The target is a GNAT family N-acetyltransferase from Methylobacteriaceae: MTDPTPAMVSFEQALKAGYIKPRRCELDPELYAHYDEPHGVERWAFVRLDGTTVTAFVNAMPAEPVDGHGCLQLGCAVPAPFRRRGLATSTLKAAIAELRHRFGRSGIGIFYVEGIVNVENVASRRASERAISANPVEVTDRLSGLPALQYLLKVETSAPG

The starting design is a 68-residue minibinder: MSREEWAEEVLRRFKELLSELSKEFPEEREEFKKILENVKKLIEEEKLEHVEFIYMFLMMEYGDRRRR

In silico complex, binder last:
């Protein structure tokens, strides 16, 4: 899994410079979303903000489809001063809820979200267990060759939530 | 499903969606044409993750149209 911390820092720099203006999400009034293609790679960013300071960052990026349905790989970063306040878990949950809401309204009935987390990254594992799935699968991260856990959630947009 | 059948089905789905969007957003027709050409290229390259992401992106950005 690609560490999203550099993406978070770059996002914050662009925000402070006035190059991007994220839009408030519909479900969580403290969550903002932005679409862009940094370095030519598509992403949705979901952020919590204090002014122009990013206090939590989730990106949603292309992932291999699952069972014939689209899948988004989620990454999460929280700056050191804001850690240990549950922001990773709450921001992941809020981003997933917003995606479910918007995709359901647009007519997508099923999609997946995944997190691929290095086995040694305890904080990310805890957040992923709480926000995505309690039943991860052991995998080898294709990019690093290191042991990782895949957290996978089937999101049904028409199901009572 | 064979690769050729899959490619035909995905491309049909995109053509249908982009045709509908071009009617609803005529000012975006040239951009939608560019998107379709990019999707054809991505299908040829077997980059399914990007093809599905583009479909989800279009639904995210334009899906509210059906509710107005």
């Amino acid at each position: 899994m690609t560490d999203p911390t550099p993406a978070m820092v770059s996002f914050e720099q662009a925000l402070k410079a006035g190059y991007i203006k994220p839009r408030r999400c519909e479900l969580d009034p403290e969550l903002y979303a932005h679409y862009d293609e940094p370095h030519g790679v598509e992403r949705w960013a979901f952020v919590r903000l204090d002014g122009t300071t990013v206090t939590a960052f989730v990106n949603a990026m292309p992932a291999e489809p699952v069972d014939g349905h689209g899948c988004l790989q989620l990454g999460c970063a929280v700056p050191a001063p804001f850690r240990r306040r549950g922001l990773a878990t709450s921001t992941l949950k809020a981003a997933i809820a917003e995606l479910r809401h918007r995709f359901g309204r647009s007519g997508i009935g099923i999609f997946y979200v995944e997190g691929i987390v290095n086995v040694e990254n305890v904080a990310s594992r805890r957040a992923s267990e709480r926000a995505i799935s309690a039943n991860p699968v052991e995998v080898t991260d294709r990019l690093s060759g290191l042991p990782a856990l895949q957290y996978l959630l089937k999101v049904e947009t028409s199901a009572p939530g | 499903m064979s690769r050729e059948e899959w490619a035909e089905e995905v491309l049909r789905r995109f053509k249908e969606l982009l045709s509908e969007l071009s009617k609803e957003f005529p000012e975006e027709r040239e951009e939608f044409k560019k998107i379709l050409e990019n999707v054809k290229k991505l299908i040829e390259e077997e980059k399914l993750e990007h093809v599905e992401f583009i479909y989800m992106f279009l639904m995210m950005e334009y899906g509210d149209r059906r509710r107005r």

The binder meets the target with its third helix. At one end, binder residues 48 to 52 lie along the target's Pro62 to Gly70 stretch, and binder His50 hydrogen-bonds to target Glu42. In the middle, binder Phe53, Met56, Phe57 and Met60 cover a largely hydrophobic surface that includes target Tyr35, Trp44, Leu72 and Phe103. The far end runs past target Arg105 and Ser106.

All structures and binding effects described here are computed predictions, and none is an experimental measurement. Each round makes one or two substitutions in the template, the best binder up to that point.

## Round 1: Met56 to Leu

Met56 to Leu gives a binder that is predicted to be severely impaired. In the template, Met56 reaches target Gly70, Leu72, Phe103, Ile108 and Phe111, whereas the variant cannot be placed reliably on the target. Leucine is also hydrophobic but is shorter and branched, which suggests that this pocket depends on methionine's reach and flexibility. Met56 stays.

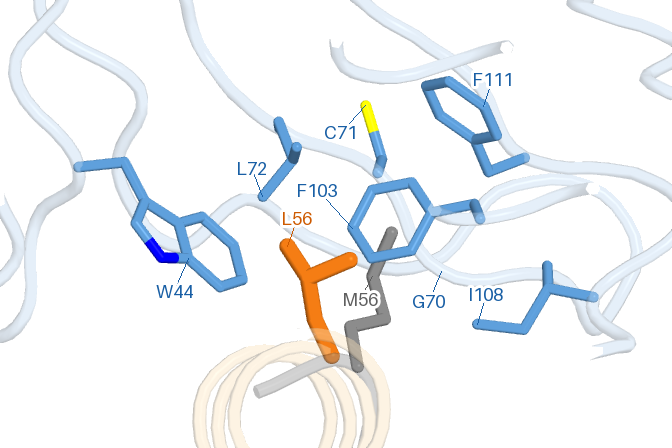
Met56 to Leu, overlaid on the template's pose near target Leu72, Phe103, Ile108 and Phe111, with the old side chain gray, the new one orange and target residues blue. Only one of the repeated predictions is pictured each time, with dashes for its possible hydrogen bonds; the discussion ignores those that don't recur across predictions.

## Round 2: Gly63 to Asp

Against the template, the Gly63 to Asp variant wins on predicted affinity. Glycine only grazes target Arg105 and Ser106. Aspartate rests against both and forms a salt bridge with Arg105, although binder Phe53 loses its contact with target Arg43. The gain plausibly comes from placing a negative charge beside a positive one where there was no side chain. Asp63 enters the template.

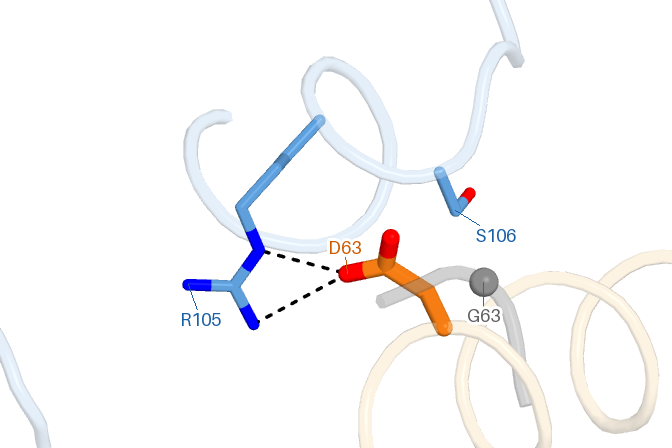
Gly63 to Asp, with target Arg105 and Ser106.

## Round 3: Phe53 to Met

Following Phe53 to Met, the target is expected to be bound far more weakly. The phenyl ring touches target Tyr35, Glu42, Trp44, Met61, Pro62 and Leu72. Methionine keeps all but Tyr35 and adds Arg43, while binder Ile54 picks up target Glu42. So similar a footprint hardly explains the loss, though a flexible chain may fill this space less well than a flat ring. Phe53 is retained.

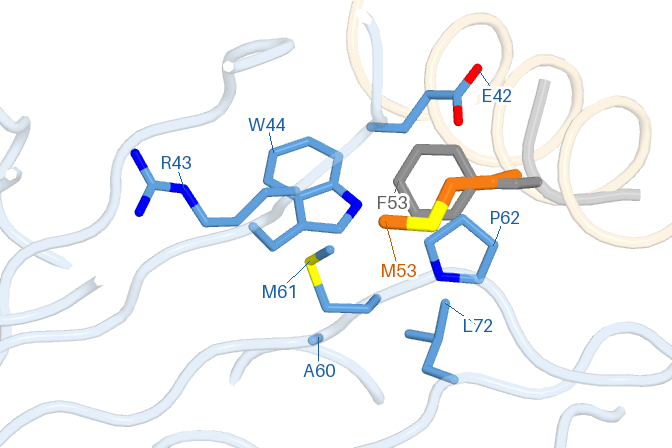
Phe53 to Met, with target Glu42, Arg43, Trp44, Met61, Pro62 and Leu72.

## Round 4: Glu49 to Phe

Judged against the template, Glu49 to Phe confers greatly diminished binding in the model. Glutamate lies against target Pro62 and Ala63, close to the like charge of Glu64. The binder shifts, and Phe49 instead meets target Gly70, Cys71, Leu72, Phe103 and Phe111, largely the pocket used by binder Met56. Binder Leu48 and Glu52 both leave target Pro65. New contacts form, but apparently do not repay the displacement, and the variant is dropped.

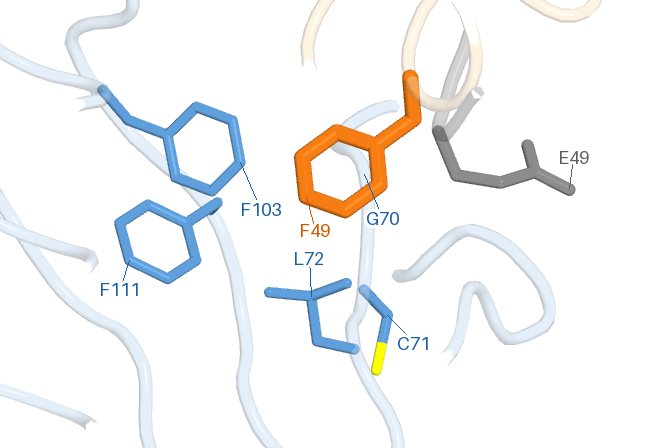
Glu49 to Phe, with the old binder overlaid on the new pose near target Gly70, Cys71, Leu72, Phe103 and Phe111.

## Round 5: Glu49 to Phe and Phe53 to Tyr

Per the model, Glu49 to Phe with Phe53 to Tyr greatly impairs recognition of the target. No dependable pose emerges to compare with the template, where position 49 meets target Pro62 and Ala63 and position 53 lies against Trp44 and its neighbours. Phe49 was already damaging alone, so this shows only that tyrosine does not rescue it. Neither substitution is kept.

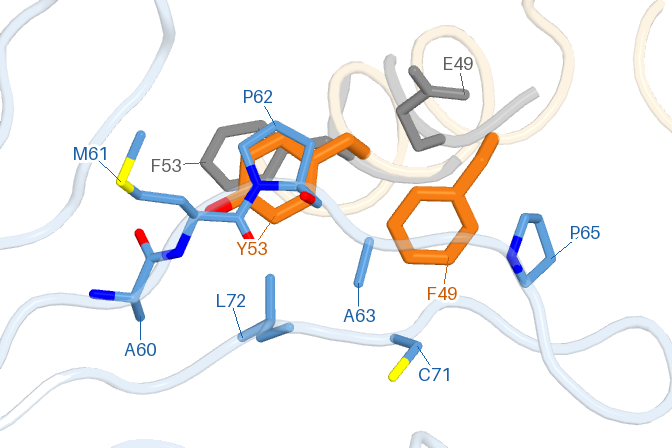
Glu49 to Phe and Phe53 to Tyr, overlaid on the template's pose near target Met61, Pro62, Ala63, Pro65 and Leu72.

## Round 6: Leu48 to Thr and Phe53 to Tyr

Leu48 to Thr with Phe53 to Tyr is predicted to be strongly affinity-reducing, and the binder's position again becomes uncertain. Threonine offers less nonpolar surface than the leucine that covers target Pro65, while tyrosine brings a hydroxyl into the mostly hydrophobic site around target Trp44. Either could be responsible. The template is unchanged.

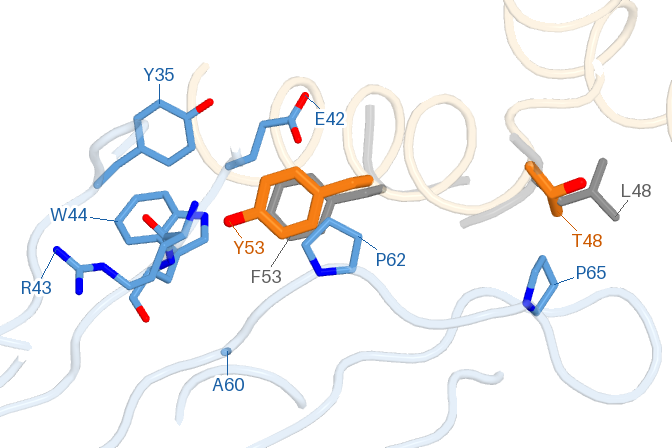
Leu48 to Thr and Phe53 to Tyr, with target Tyr35, Glu42, Trp44, Pro62 and Pro65.

## Round 7: Met60 to Ile

Met60 to Ile gives an improved binder, according to the prediction. Methionine contacts target Trp44, Arg102 and Phe103. Isoleucine keeps the last two and gives up Trp44, while binder Phe53 regains target Arg43. The contacts offer no clear explanation, but a compact, less flexible side chain may settle against this helix of the target at lower cost. Ile60 joins Asp63 in the template.

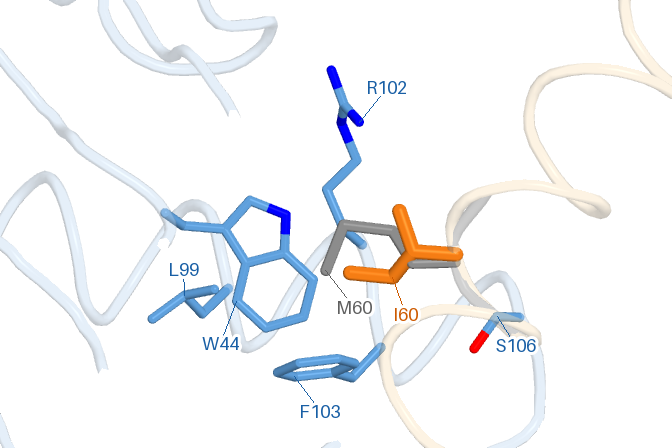
Met60 to Ile, with target Trp44, Arg102 and Phe103.

## Round 8: Met56 to Gly and Ile60 to Met

The variant combining Met56 to Gly with Ile60 to Met loses heavily to the template on predicted affinity. It adopts a different pose, with Gly56 merely skimming target Arg102, Phe103 and Ser106, and position 60 trading target Phe103 for Arg105. Earlier templates held the original pose with Met60, so removal of the side chain at 56 is the likelier cause of the move. Both substitutions are discarded.

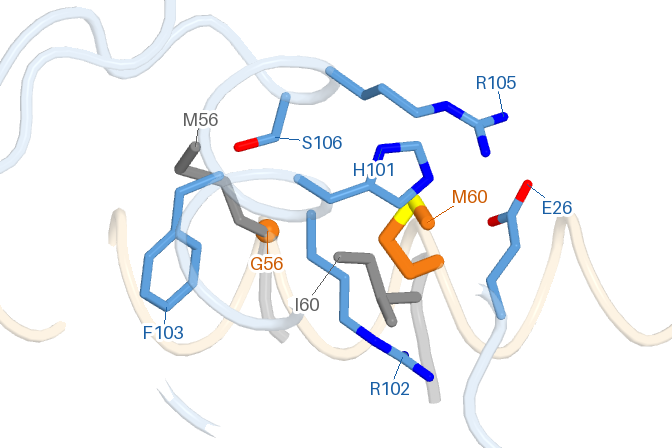
Met56 to Gly and Ile60 to Met, with the old binder overlaid on the new pose near target Arg102, Phe103, Arg105 and Ser106.

## Round 9: Glu52 to Phe

After Glu52 to Phe, the target is expected to be bound less well than by the template. Glutamate lies against target Pro65 and Gly70, while the ring contacts His69 and Gly70 and leaves Pro65. In this variant, the new contact with the loop may not make up for the one lost. The template keeps Glu52.

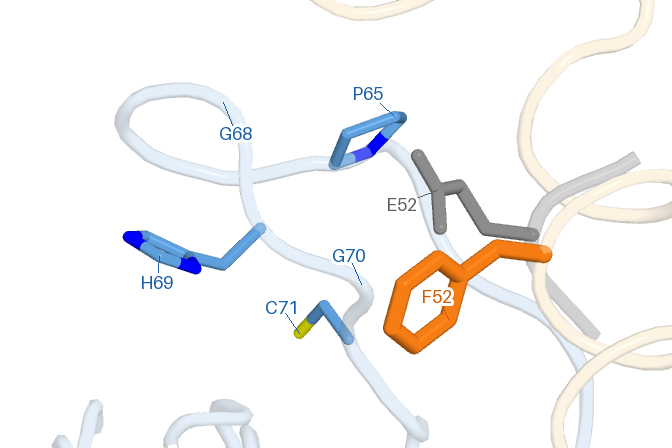
Glu52 to Phe, with target Pro65, Gly68, His69 and Gly70.

## Round 10: Phe53 to Tyr and Arg67 to Trp

Together, Phe53 to Tyr and Arg67 to Trp confer much weaker modelled binding. Tyr53 hydrogen-bonds to target Trp44 and the Glu42 backbone but loses Tyr35. Trp67 makes no lasting contact, whereas arginine lay against target Arg105. Binder Ile54 and Phe57 gain contacts along target Asp36 to Pro38, while binder Met56 loses target Ile108 and binder Asp63 loses its close packing with target Arg105. New hydrogen bonds evidently do not guarantee a better interface, and the pair is dropped.

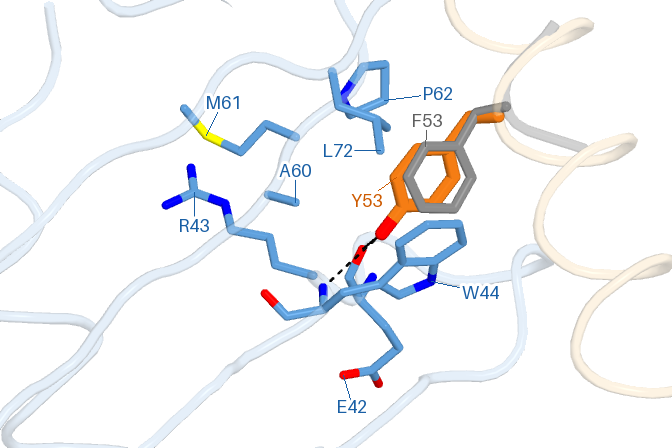
Phe53 to Tyr, with target Glu42, Trp44, Met61, Pro62 and Leu72.

## Round 11: Phe53 to Leu and Arg67 to His

The model indicates that Phe53 to Leu with Arg67 to His severely impairs recognition. It finds no convincing placement for the binder. Leucine removes the ring that spans target Tyr35, Trp44 and Pro62, and histidine shortens the side chain beside target Arg105. This round cannot separate the two effects, and neither substitution is carried forward.

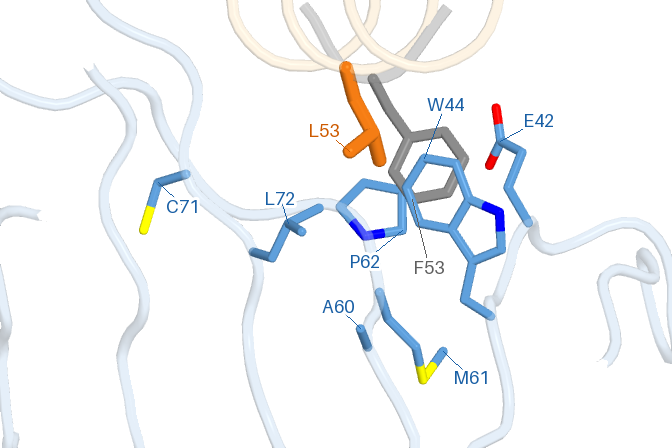
Phe53 to Leu, overlaid on the template's pose near target Glu42, Trp44, Met61, Pro62 and Leu72.

## Round 12: Met56 to Tyr and Asp63 to Arg

Met56 to Tyr with Asp63 to Arg sharply reduces predicted affinity. The variant has no reliable bound structure. Tyrosine may be too bulky for the pocket between target Leu72 and Phe103, and arginine replaces the salt-bridge partner of target Arg105 with a like charge. Both are plausible liabilities, and the template stands.

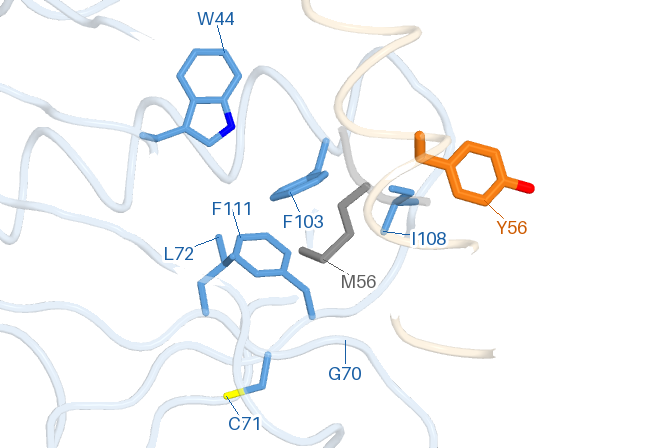
Met56 to Tyr, with target Trp44, Leu72, Phe103, Ile108 and Phe111.

## Round 13: Arg67 to Asn and Arg68 to Lys

Arg67 to Asn with Arg68 to Lys yields a binder predicted to be impaired. The original arginines sit near positive charges, binder Arg67 against target Arg105 and binder Arg68 near target Arg23. Asn67 only brushes Arg105, and Lys68 has no persistent partner. Easing the apparent repulsion brings no net benefit, perhaps because packing is lost with it. Both arginines stay.

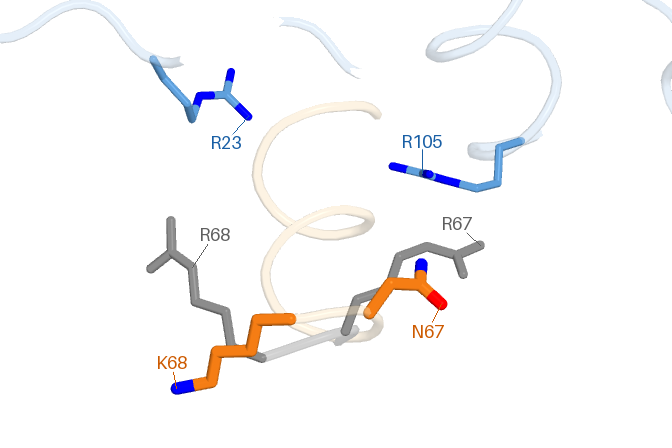
Arg67 to Asn and Arg68 to Lys, with target Arg23 and Arg105.

## Round 14: Glu49 to Gln

Against the template, the Glu49 to Gln variant roughly ties on predicted affinity. Glutamine preserves the contacts with target Pro62 and Ala63 and removes the negative charge near target Glu64. Binder Trp6 also gains a contact with target Val66. The repulsion therefore seems to cost little in this setting, and the template is unchanged.

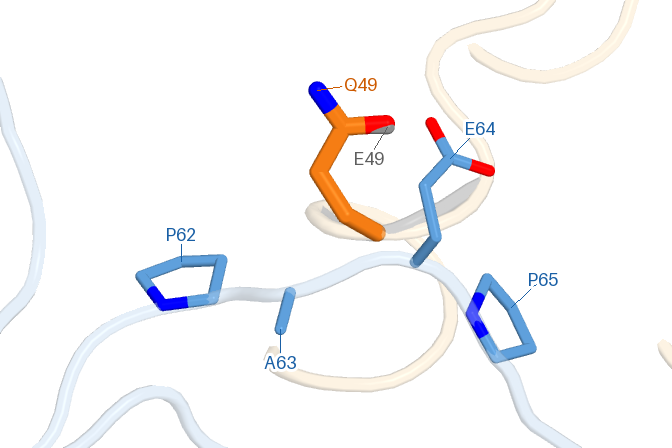
Glu49 to Gln, with target Pro62, Ala63, Glu64 and Pro65.

## Round 15: Met59 to Lys

Following Met59 to Lys, the target is expected to be bound about as well as before. Methionine lies across target Ser106, Gly107 and Ile108. Lysine keeps Ser106 and Ile108 and adds a hydrogen bond to the Ser106 backbone. Its long hydrocarbon stem probably stands in for methionine, making the exchange an even one. Met59 remains.

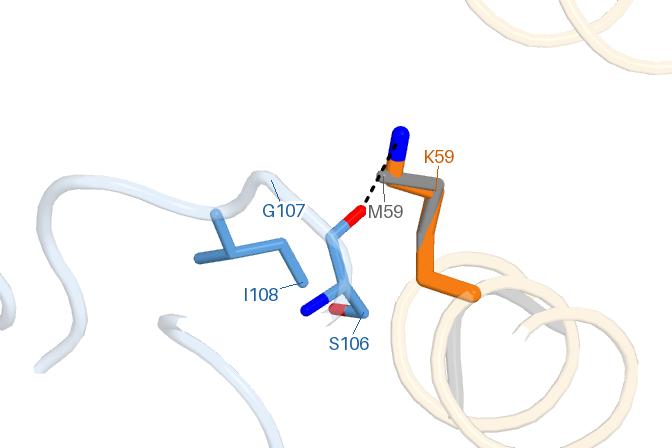
Met59 to Lys, with target Ser106, Gly107 and Ile108.

## Round 16: Phe53 to Leu

Phe53 to Leu, now alone, confers far weaker predicted binding than the template has. The ring's broad contact with target Tyr35, Trp44, Pro62 and their neighbours gives way to an unresolved pose. Leucine is thus sufficient for a loss like that of round 11. Together with the methionine result, this suggests that hydrophobicity is not enough at position 53. Phe53 stays.

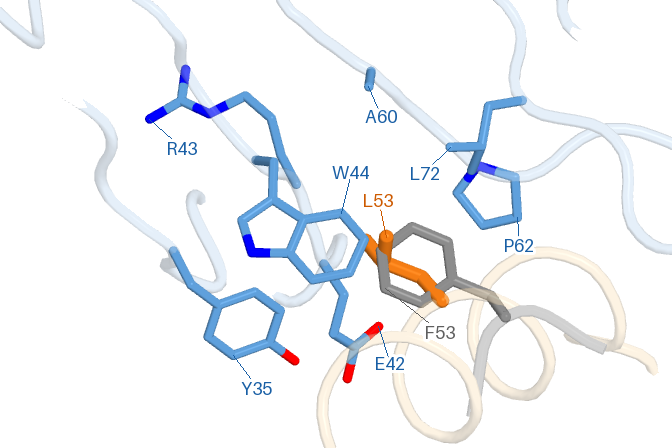
Phe53 to Leu, with target Tyr35, Glu42, Trp44, Pro62 and Leu72.

## Round 17: Glu49 to Gln and Glu52 to Phe

Per the model, Glu49 to Gln with Glu52 to Phe enhances recognition of the target. Gln49 keeps target Pro62 and Ala63 without the like charge near Glu64. Phe52 retains target Pro65 and Gly70 and extends over Gly68 and His69. Binder Trp6 gains target Asp67, while binder Phe53 loses target Arg43.

On this same template, Gln49 alone was neutral and Phe52 alone was harmful, so the benefit belongs to the combination. Neutralizing position 49 may let the helix sit where the ring can cover the loop without leaving Pro65. Both substitutions enter the template.

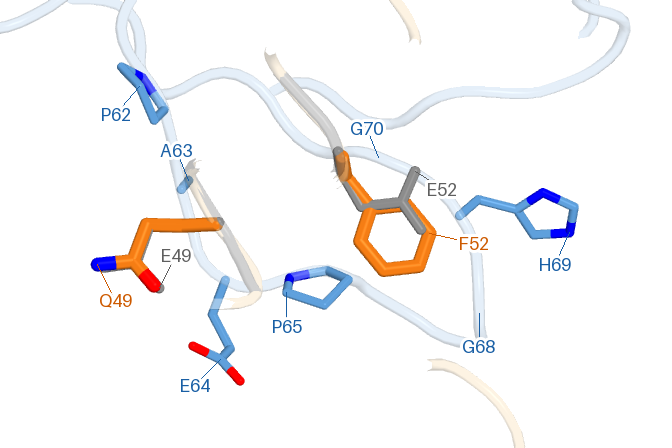
Glu49 to Gln and Glu52 to Phe, with target Pro62, Ala63, Glu64, Pro65, Gly68, His69 and Gly70.

## Round 18: Ile54 to Met and Phe57 to Arg

Ile54 to Met with Phe57 to Arg is strongly affinity-reducing in the prediction. Position 54 has no stable target contact before or after. Arg57 still meets target Tyr35 and Trp44, but puts a charge where an aromatic ring lay. Binder Met56 loses target Ile108, and binder Asp63 loosens from target Arg105 and Ser106 while gaining a salt bridge with Arg102. Arg57 is the likelier cause, although it is not tested alone. Neither substitution is kept.

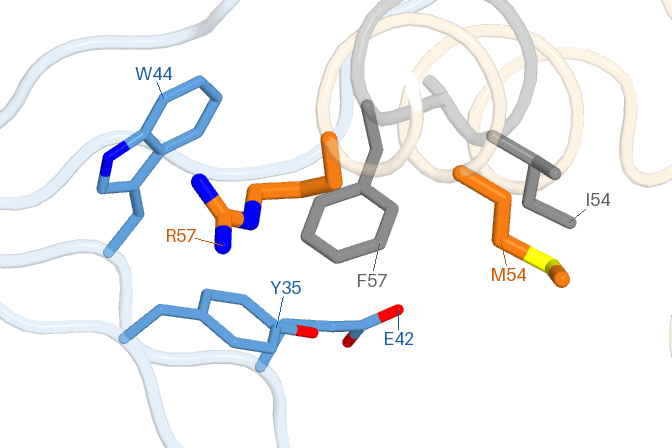
Ile54 to Met and Phe57 to Arg, with target Tyr35, Glu42 and Trp44.

## Round 19: Phe52 to Tyr

Phe52 to Tyr gives a binder predicted to be about equivalent to the template. Tyrosine covers the same target residues, Pro65, Gly68, His69 and Gly70, and adds a hydrogen bond to the Gly68 backbone. Binder Phe53 regains target Arg43. The new bond may do little more than replace bonds to water, and Phe52 is retained.

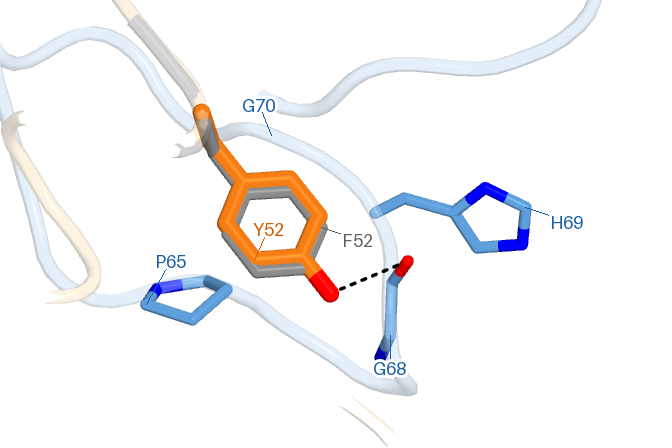
Phe52 to Tyr, with target Pro65, Gly68, His69 and Gly70.

## The final design

The best design overall is the round 17 variant: MSREEWAEEVLRRFKELLSELSKEFPEEREEFKKILENVKKLIEEEKLQHVFFIYMFLMIEYDDRRRR

It carries Glu49 to Gln, Glu52 to Phe, Met60 to Ile and Gly63 to Asp, and is predicted to bind far better than the starting design, with a confidently modelled interface. The first helix also contributes, with binder Arg3 forming a salt bridge to target Glu64 and binder Trp6 resting on target Pro65, Asp67 and Gly68.

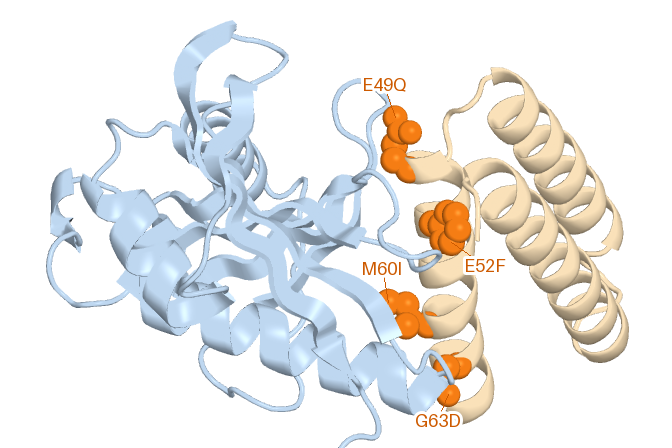
The final complex, with the target pale blue, the binder pale orange and the side chains that differ from the start shown as orange spheres.

## What the target wants from a binder

The predictions favor a hydrophobic core built on binder Phe53, against target Tyr35, Trp44 and Pro62, and binder Met56, in the pocket of target Leu72, Phe103, Ile108 and Phe111. Every variant altering either position fares far worse, including the conservative single changes to leucine. Beside them, the binder does best with an aromatic ring at 57, on evidence from a paired substitution, and a compact isoleucine at 60.

At one end, the model prefers aspartate at binder position 63 facing target Arg105, alongside binder Asp64, which bridges to target Arg102 and Arg105. At the other, it prefers neutral Gln49 together with Phe or Tyr at 52, covering the target's Pro65 to Gly70 loop. Binder position 59 accepts either methionine or lysine.

The predictions argue against reshaping the core side chains, placing phenylalanine at 49, or introducing Phe52 while Glu49 remains. They also give no support to replacing binder Arg67 and Arg68 merely because like charges lie nearby. Extra contacts and hydrogen bonds appear to help only when the rest of the helix stays well seated.